# Mutations in an antibody Fv directed at acyl carrier protein

The target is bacterial acyl carrier protein.

Target sequence: MADIETRVKEIIAEQLKVDDVANVTNEASFIDDLGADSLDTVQLIMELESEFDIEIPDEESTKIKTVQDAIDFIKANAK

Starting Fv, numbered sequentially along each chain: VH: QVQLQESGPGLVAPSQSLSITCTVSGFPLARRVLNWVRQPPGKGLEWLGMIKLRGDTGYNSALKSRLSISKDNSKSQVFLKMNSLHTDDTARYYCARSGMASFPYWGQGTTLTVSS VL: DIVLTQSPASLSASVGETVTITCRASGNIGSSLAWYQQKQGKSPQLLVYYADNLADGVPSRFSGSGSGTQYSLKINSLQPEDFGSYYCQHSSLYLATFGGGTKLEIK

Predicted complex (target, then binder):
């Protein structure tokens, strides 16, 4: 849903301190493009779990590297 | 099984302070957002505030000067403190867990009466 | 701050009728809107999240709709157990707010 995508981008911008949410593009890498370190990505995953009332196994969390990866996982698992 | 249980003093005099505890089970408190909501007798729901995973808080702007939310993750407890009570603060106080831009889990609530 | 205006404030209907409750937001809330049912003496129960998704265990006679600033909850074929109060709710990352409520009474 488009609303899930918007909500995911708001969370990413908040957690990674991205000034303009328009810079949180679907293709952006958390580490390479948005300035995250390893701790930032762990904390981001926890915030997404909380927001969407899901659990993201450690095995799956290592696969979530871009904004699109997060959107795809949440759309597949929040329903 | 997610469970939330509120406990508080029941009766408090005006001008005093309220302290209510929400005890949670079935999930680690460090991983979820908890909210406080109240409902005066015969009236609607009023959101009071939230506490996020790492302790950041948000408050109802009309009540912010009188509210404080804190938690102890190791005890699975969230605390609501409200200062300078009025009789209008008489209500049922609930804690609720956020998820999906909503509150899917609620406690039973605890009644506070503010009376001389 | 977002303000939710819920209407009507009260509503009487017969079993089998279809009713609609509306919720208007003071600004665009991006479908971040939930609906709750509260029976007297009980905690609120989530019915709908993200404007149109039914929560687990909610009968299919309930449906949510809307976008932007205008949202509705519809109850088809009203049943005796559906009377009570209904609330809409919006939440952001740090704030939440409820509508004023609608009391649904069965004739």
């Amino acid at each position: 849903m488009a609303d899930i995508e918007t909500r995911v981008k708001e969370i990413i911008a908040e957690q990674l301190k991205v000034d303009d949410v328009a810079n949180v593009t679907n293709e952006a890498s958390f580490i390479d493009d948005l300035g995250a370190d390893s701790l930032d990505t762990v904390q981001l995953i926890m915030e997404l779990e909380s927001e969407f009332d899901i659990e993201i196994p450690d095995e799956e969390s290592t696969k979530i590297k871009t904004v699109q990866d997060a959107i795809d996982f949440i759309k597949a698992n929040a329903k | 099984q997610v469970q939330l249980q509120e406990s508080g003093p029941g009766l408090v005099a005006p001008s005093q302070s309220l302290s209510i505890t929400c005890t949670v089970s079935g999930f680690p408190l460090a991983r979820r957002v908890l909210n406080w909501v109240r409902q005066p007798p015969g009236k609607g729901l009023e959101w009071l505030g939230m506490i996020k995973l790492r302790g950041d808080t948000g408050y109802n702007s009309a009540l912010k000067s009188r509210l404080s939310i804190s938690k102890d993750n190791s005890k699975s407890q969230v605390f609501l403190k409200m200062n300078s009570l009025h009789t209008d603060d008489t209500a049922r106080y609930y804690c609720a867990r956020s998820g999906m831009a909503s509150f899917p889990y609620w406690g039973q609530g605890t009644t506070l009466t503010v009376s001389s | 701050d977002i303000v939710l205006t819920q209407s009507p404030a009260s509503l009487s209907a017969s079993v089998g009728e279809t009713v609609t409750i509306t919720c208007r937001a003071s600004g665009n809330i991006g479908s971040s809107l939930a609906w709750y049912q509260q029976k007297q003496g009980k905690s609120p129960q989530l019915l709908v999240y993200y404007a149109d998704n039914l929560a687990d265990g909610v009968p299919s006679r309930f449906s949510g709709s809307g976008s932007g600033t205008q949202y509705s909850l519809k109850i088809n074929s009203l049943q005796p157990e559906d009377f009570g109060s209904y609330y809409c709710q919006h939440s952001s990352l740090y704030l939440a707010t409820f509508g004023g409520g609608t009391k649904l009474e069965i004739k």

All structures and binding effects described here are computed, and would need to be confirmed by experiment.

## Heavy L53Y, M100A and Y105R with light S91Y

The predicted effect of these four mutations on affinity is strongly detrimental. In the starting Fv, which is the first template, heavy L53 rests on target M46, E47 and S50. Heavy M100 lies against target F52 and pairs its backbone with that of target E51. Light S91 has a backbone hydrogen bond to target R7, and heavy Y105 grazes target D53. The variant cannot be placed reliably on the target, so its contacts are unknown and no single mutation can be blamed.

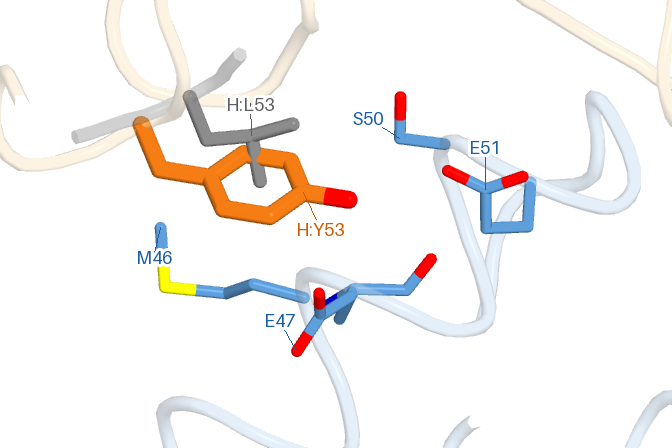
Heavy L53Y beside target M46, E47, S50 and E51, with the old side chain gray, the new one orange and target residues blue. In every panel, a dashed line is a polar contact in that particular model; the discussion ignores those that don't recur across predictions.

## Heavy G99K with light S31V and L93F

When these three mutations are introduced into the template, predicted binding improves. Heavy K99 forms a salt bridge with target D53, which glycine only brushed. Light F93 keeps the leucine's contacts with target I11 and E14 and exchanges target E10 for E47. Light V31 gives up a hydrogen bond to target D3, but light N53 gains one. The added charge pair and larger ring may outweigh two backbone hydrogen bonds lost elsewhere, although their contributions cannot be separated. This variant becomes the template.

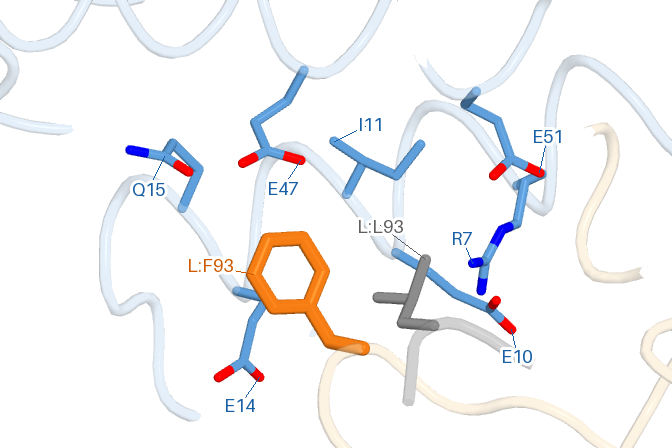
Light L93F among target residues including E10, I11, E14 and E47.

## Light S32G, Y50H and Y94W

With these mutations on the binder, computed binding is sharply down against the template. Light Y50 spans target D3, R7 and F52 and hydrogen-bonds to target E51, whereas histidine engages only D3. Light G32 loses faint contacts with target R7 and E10, while light W94 gains packing against target I11 and E14. The smaller reach of light H50 plausibly contributes to the loss.

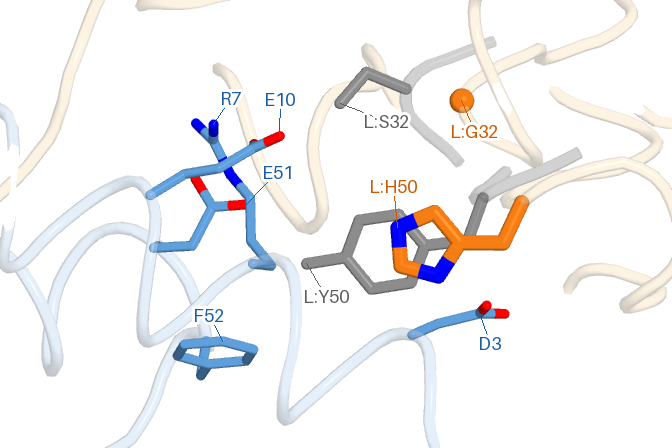
Light Y50H and S32G with target D3, R7, E10, E51 and F52.

## Light Y50W

Carrying light Y50W alone, the modelled complex appears much less stable than the template. Tryptophan retains the tyrosine's contacts and adds target I4, so its own interactions do not explain the result. Nearby, light N53 loses its hydrogen bond to target D3, which may mean that the larger ring disturbs its surroundings.

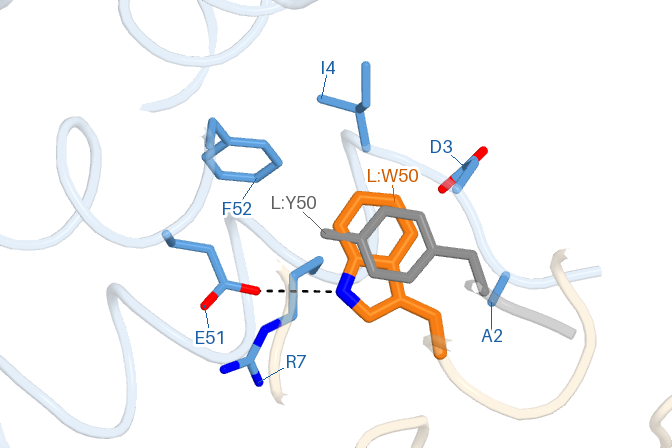
Light Y50W with target A2, D3, I4, R7, E51 and F52.

## Heavy R32Q, K99H and Y105K

Together, these mutations are expected to weaken binding greatly. Heavy R32 and K99 each form a salt bridge with target D53, and both bridges disappear: glutamine makes no lasting contact, and histidine merely leans on the aspartate. Heavy K105 finds no partner, and the Fv shifts on the target. Positive charge seems useful only where it can reach an acidic group.

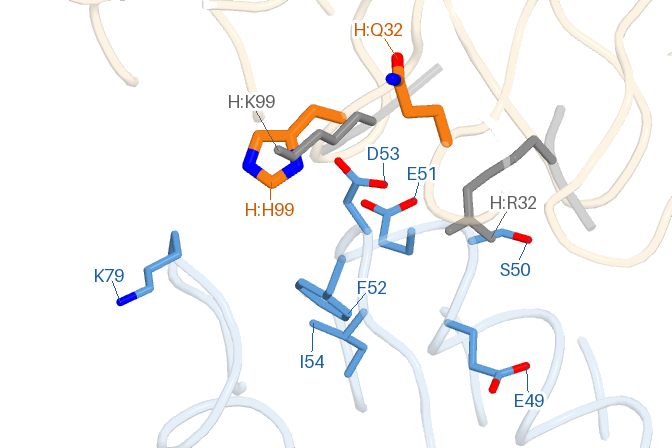
Heavy K99H and R32Q with target residues E49 to I54 and K79.

## Heavy R32Y with light Y50S and N53S

The binder is altered at these three positions, and its predicted grip is much loosened. Heavy Y32 replaces the salt bridge to target D53 with a hydrogen bond and packing. Light S50 holds target D3 but loses target R7, E51 and F52, and light S53 lacks the asparagine's bond to target D3. Loss of charge and loss of aromatic surface may both contribute.

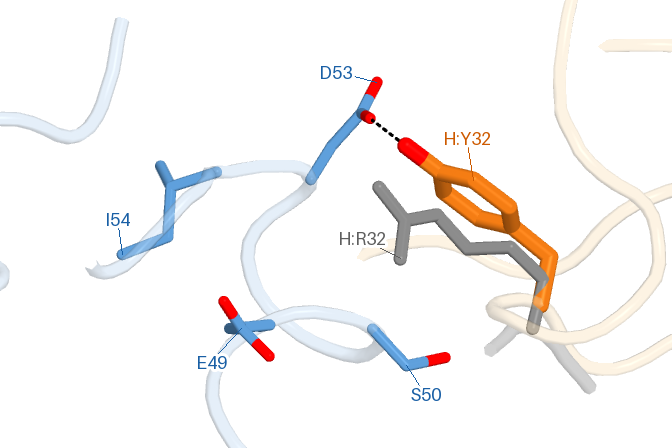
Heavy R32Y with target E49, S50, D53 and I54.

## Heavy R54F

The computed effect of heavy R54F on affinity is beneficial. In the template, this CDR-H2 arginine only skims target Q43, whereas phenylalanine settles against both Q43 and target M46. Methionine offers a flexible, nonpolar surface that probably suits an aromatic ring better than a charged group, even on so acidic a protein. The gain belongs to this one mutation, which joins the template.

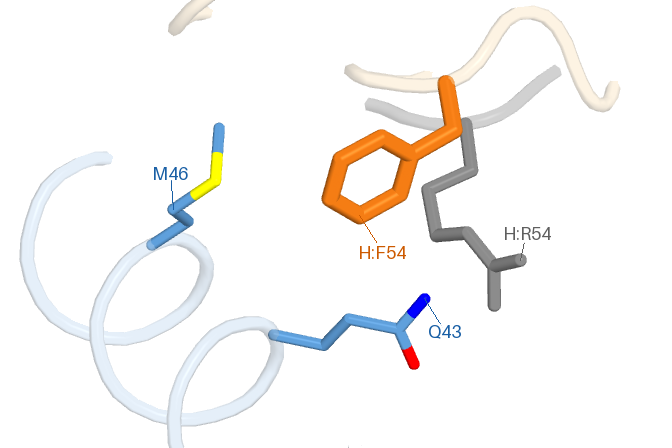
Heavy R54F with target Q43 and M46.

## Light S32Y

When light S32Y enters the template, predicted binding is left essentially unchanged. Serine hydrogen-bonds to target R7, while tyrosine lies across target R7 and E10 and hydrogen-bonds to the latter. Elsewhere, heavy K52 loses its salt bridge with target E47, and light Y50 leaves target F52. The gains and losses appear to cancel, and the template keeps serine.

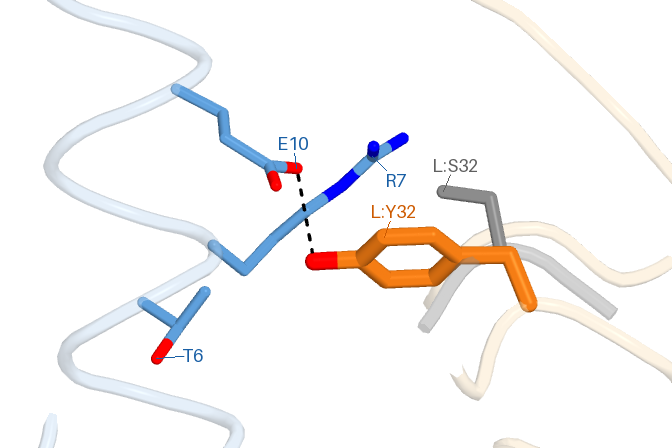
Light S32Y with target T6, R7 and E10.

## Heavy L53G with light F93Q and Y94F

These mutations bring modelled binding far below that of the template. Glycine removes the packing of heavy L53 against target M46 and S50, and neighboring heavy F54 loses target Q43. Light Q93 still meets target E14, and light F94 newly reaches target E47, S50 and E51. That added surface may be a poor substitute for the nonpolar contacts of CDR-H2.

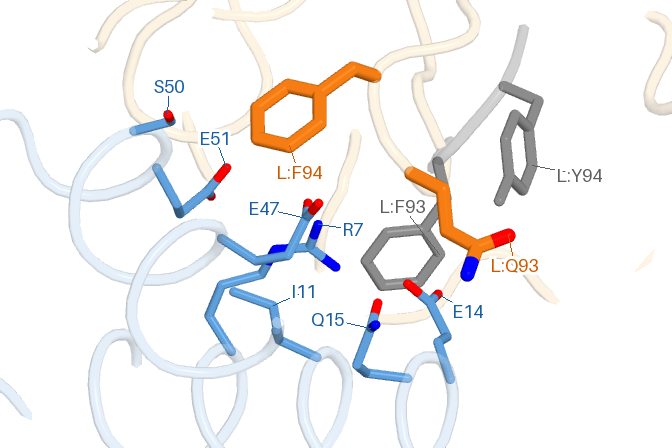
Light F93Q and Y94F among target residues including E14, E47, S50 and E51.

## Heavy R31V and F54Y with light Y50R and D52A

Carrying these four mutations, the complex is predicted to be far less stable than the template. Heavy R31V removes the charge that pairs with target E49, and heavy F54Y adds a hydroxyl to the ring beside target Q43 and M46. Light Y50R puts a positive charge where tyrosine met target R7, while light D52A removes a negative charge near target D3. No dependable binding geometry emerges, so the cause remains unresolved.

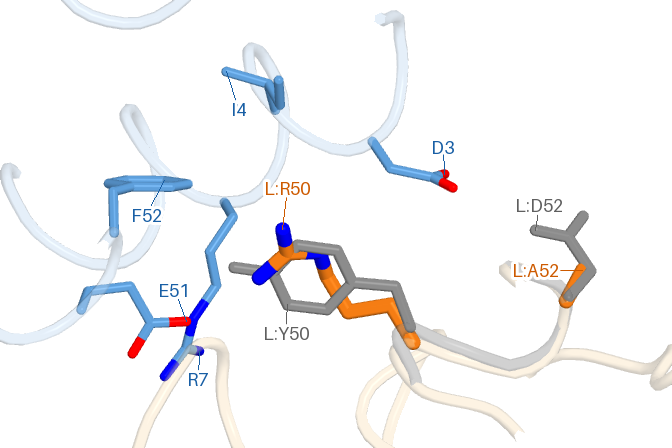
Light Y50R and D52A laid onto the template's pose, with target D3, I4, R7, E51 and F52.

## Heavy F54L with light Y50K and F93L

This combination is expected to weaken binding severely. It removes three aromatic rings: heavy F54 from target Q43 and M46, light Y50 from target D3, R7 and F52, and light F93 from target E14. Reduced packing is a reasonable inference, but the variant's placement is too uncertain to show what the replacements do.

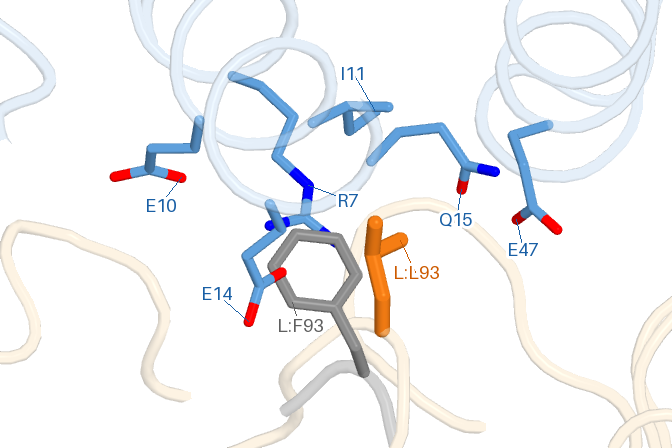
Light F93L with target R7, E10, I11, E14, Q15 and E47.

## Heavy K52E with light S32R and Y94W

The binder takes these three mutations, and its computed hold on the target slackens greatly. Heavy K52E turns a salt bridge with target E47 into a meeting of two acids. Light S32R likewise replaces a hydrogen bond to target R7 with two neighboring positive charges. Light W94, like the tyrosine before it, makes no persistent contact. Repulsion at the first two sites is the likely explanation.

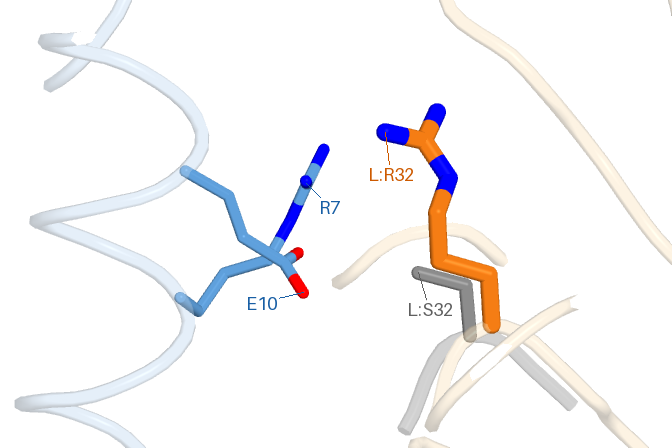
Light S32R with target R7 and E10.

## Light Y50W in the heavy F54 background

The predicted effect of light Y50W on affinity is again detrimental, now in the template carrying heavy F54. Tryptophan keeps target R7 and F52 and gains target I4, but loses the packing against target D3 and the hydrogen bond to target E51. Light N53 also releases target D3 again, suggesting that the extra bulk fits poorly in these surroundings.

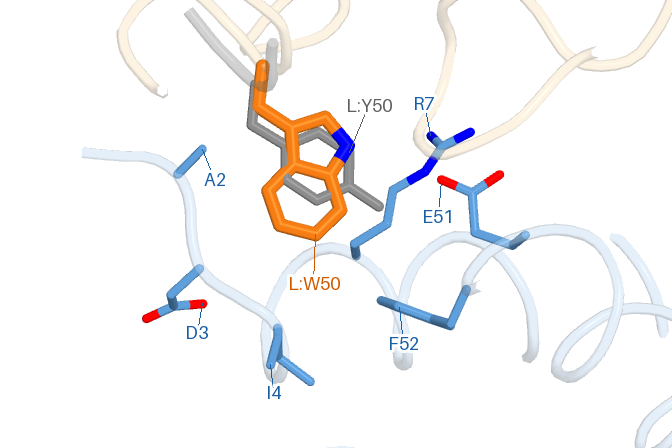
Light Y50W beside target A2, D3, I4, R7, E51 and F52.

## Light G30N, S32Y, Y50W and Y94R

When these four mutations are introduced together, modelled binding improves. Light Y32 covers target A2, R7 and E10 and hydrogen-bonds to E10, while light W50 lies against target D3, R7 and F52. Light N30 only brushes target A2, and light R94 has no regular partner. Packing grows at heavy R31 and light V31 and F93, although heavy K52 and K99 lose their salt bridges.

Alone, light S32Y is predicted to be neutral and light Y50W harmful. The two rings may therefore cooperate around target R7, but indirect effects of the other two mutations cannot be excluded. All four pass into the template.

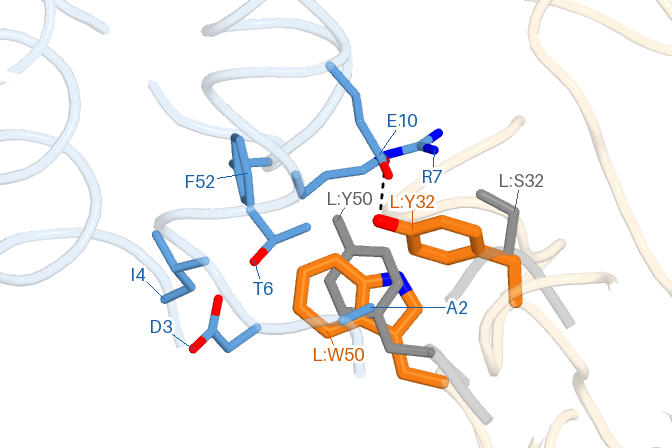
Light Y50W and S32Y among target residues including A2, D3, R7, E10 and F52.

## Light N30P, V31L and Y32F

With these CDR-L1 mutations, predicted binding falls well below that of the template. Light F32 still covers target R7 and E10 but lacks the hydroxyl that bonded to E10. Light L31 loses the valine's packing at target M1 and A2, and light P30, which just grazes target E10, may constrain the loop. Heavy K52 and K99 regain their salt bridges, apparently without making up for these changes.

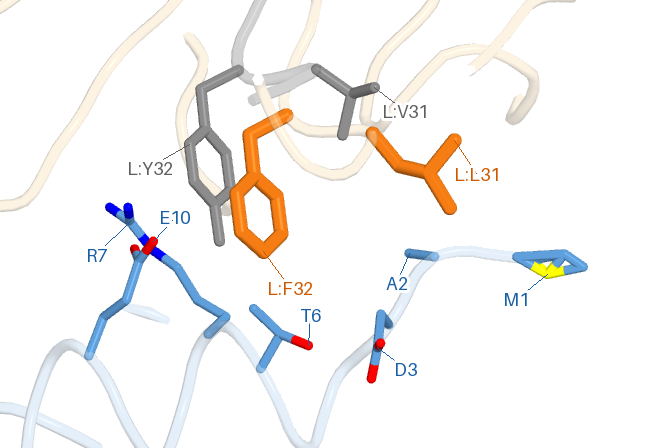
Light Y32F and V31L with target M1, A2, D3, T6, R7 and E10.

## Light N30S

Carrying light N30S, the modelled complex appears about as stable as the template. Both asparagine and serine make only glancing contact with target A2, which suggests that either small polar residue is tolerated. Heavy F54 gains contact with target E47 without evident benefit, and the template keeps asparagine.

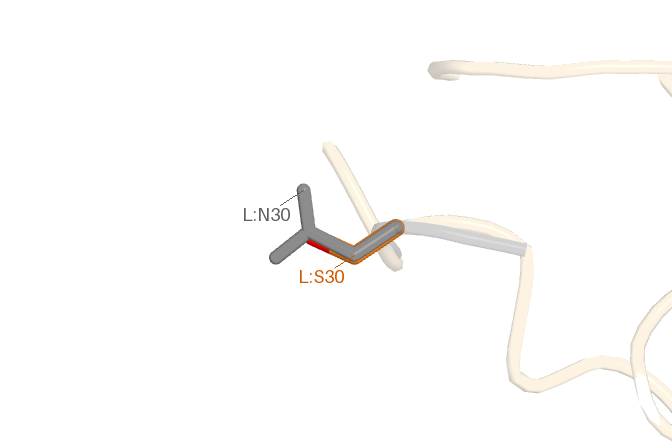
Light N30S, with no target residue near enough to be drawn.

## Heavy R32K and A101S with light F93Y

These mutations are expected to weaken binding substantially. Heavy K32 keeps the salt bridge with target D53 but loses the arginine's packing against target S50 and its hydrogen bond to the target I54 backbone. Heavy S101 adds hydrogen bonds to target R7 and E51. Light Y93 bonds to target Q15 but leaves target R7 and E10, and light Y32 also loses E10. The new polar contacts seem not to repay those lost, and the template stands.

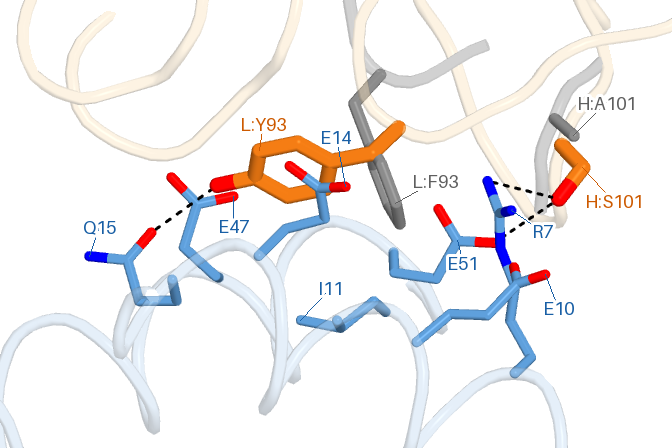
Light F93Y and heavy A101S among target residues including R7, E10, Q15 and E51.

## The final design and what the predictions favor

The best design combines heavy R54F and G99K with light G30N, S31V, S32Y, Y50W, L93F and Y94R. It is predicted to bind far better than the starting Fv, and its interface is modelled with confidence.

Final Fv: VH: QVQLQESGPGLVAPSQSLSITCTVSGFPLARRVLNWVRQPPGKGLEWLGMIKLFGDTGYNSALKSRLSISKDNSKSQVFLKMNSLHTDDTARYYCARSKMASFPYWGQGTTLTVSS VL: DIVLTQSPASLSASVGETVTITCRASGNINVYLAWYQQKQGKSPQLLVYWADNLADGVPSRFSGSGSGTQYSLKINSLQPEDFGSYYCQHSSFRLATFGGGTKLEIK

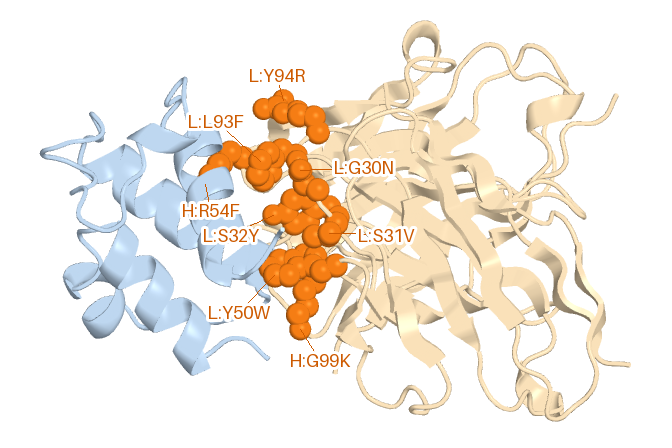
The whole final complex, with the target pale blue, the binder pale orange and side chains that differ from the start as orange spheres.

On the heavy chain, the predictions favor positive charge facing the target's acids: heavy R31 at target E49, and heavy R32, R97 and K99 around target D53. Arginine appears best suited to heavy position 32, where it supplies packing and a backbone contact as well as charge. Nonpolar side chains complete this side, with heavy L53 and F54 on target M46 and heavy M100 on target F52. Heavy R54F is the only predicted gain isolated to one mutation.

On the light chain, the predictions favor aromatic rings at positions 32, 50 and 93, gathered around target R7, with the light Y32 hydroxyl bonded to target E10 and light V31 against the target's N-terminus. Light position 50 depends on context: tyrosine is preferred in single comparisons, and tryptophan is favored only in the company of light N30, Y32 and R94.

The predictions disfavor like charges beside target R7 or E47, removal of the positive cluster at target D53, and smaller side chains at the main packing positions, although this evidence comes from combined mutations. Extra hydrogen bonds or salt bridges do not assure better predicted binding when existing packing is lost.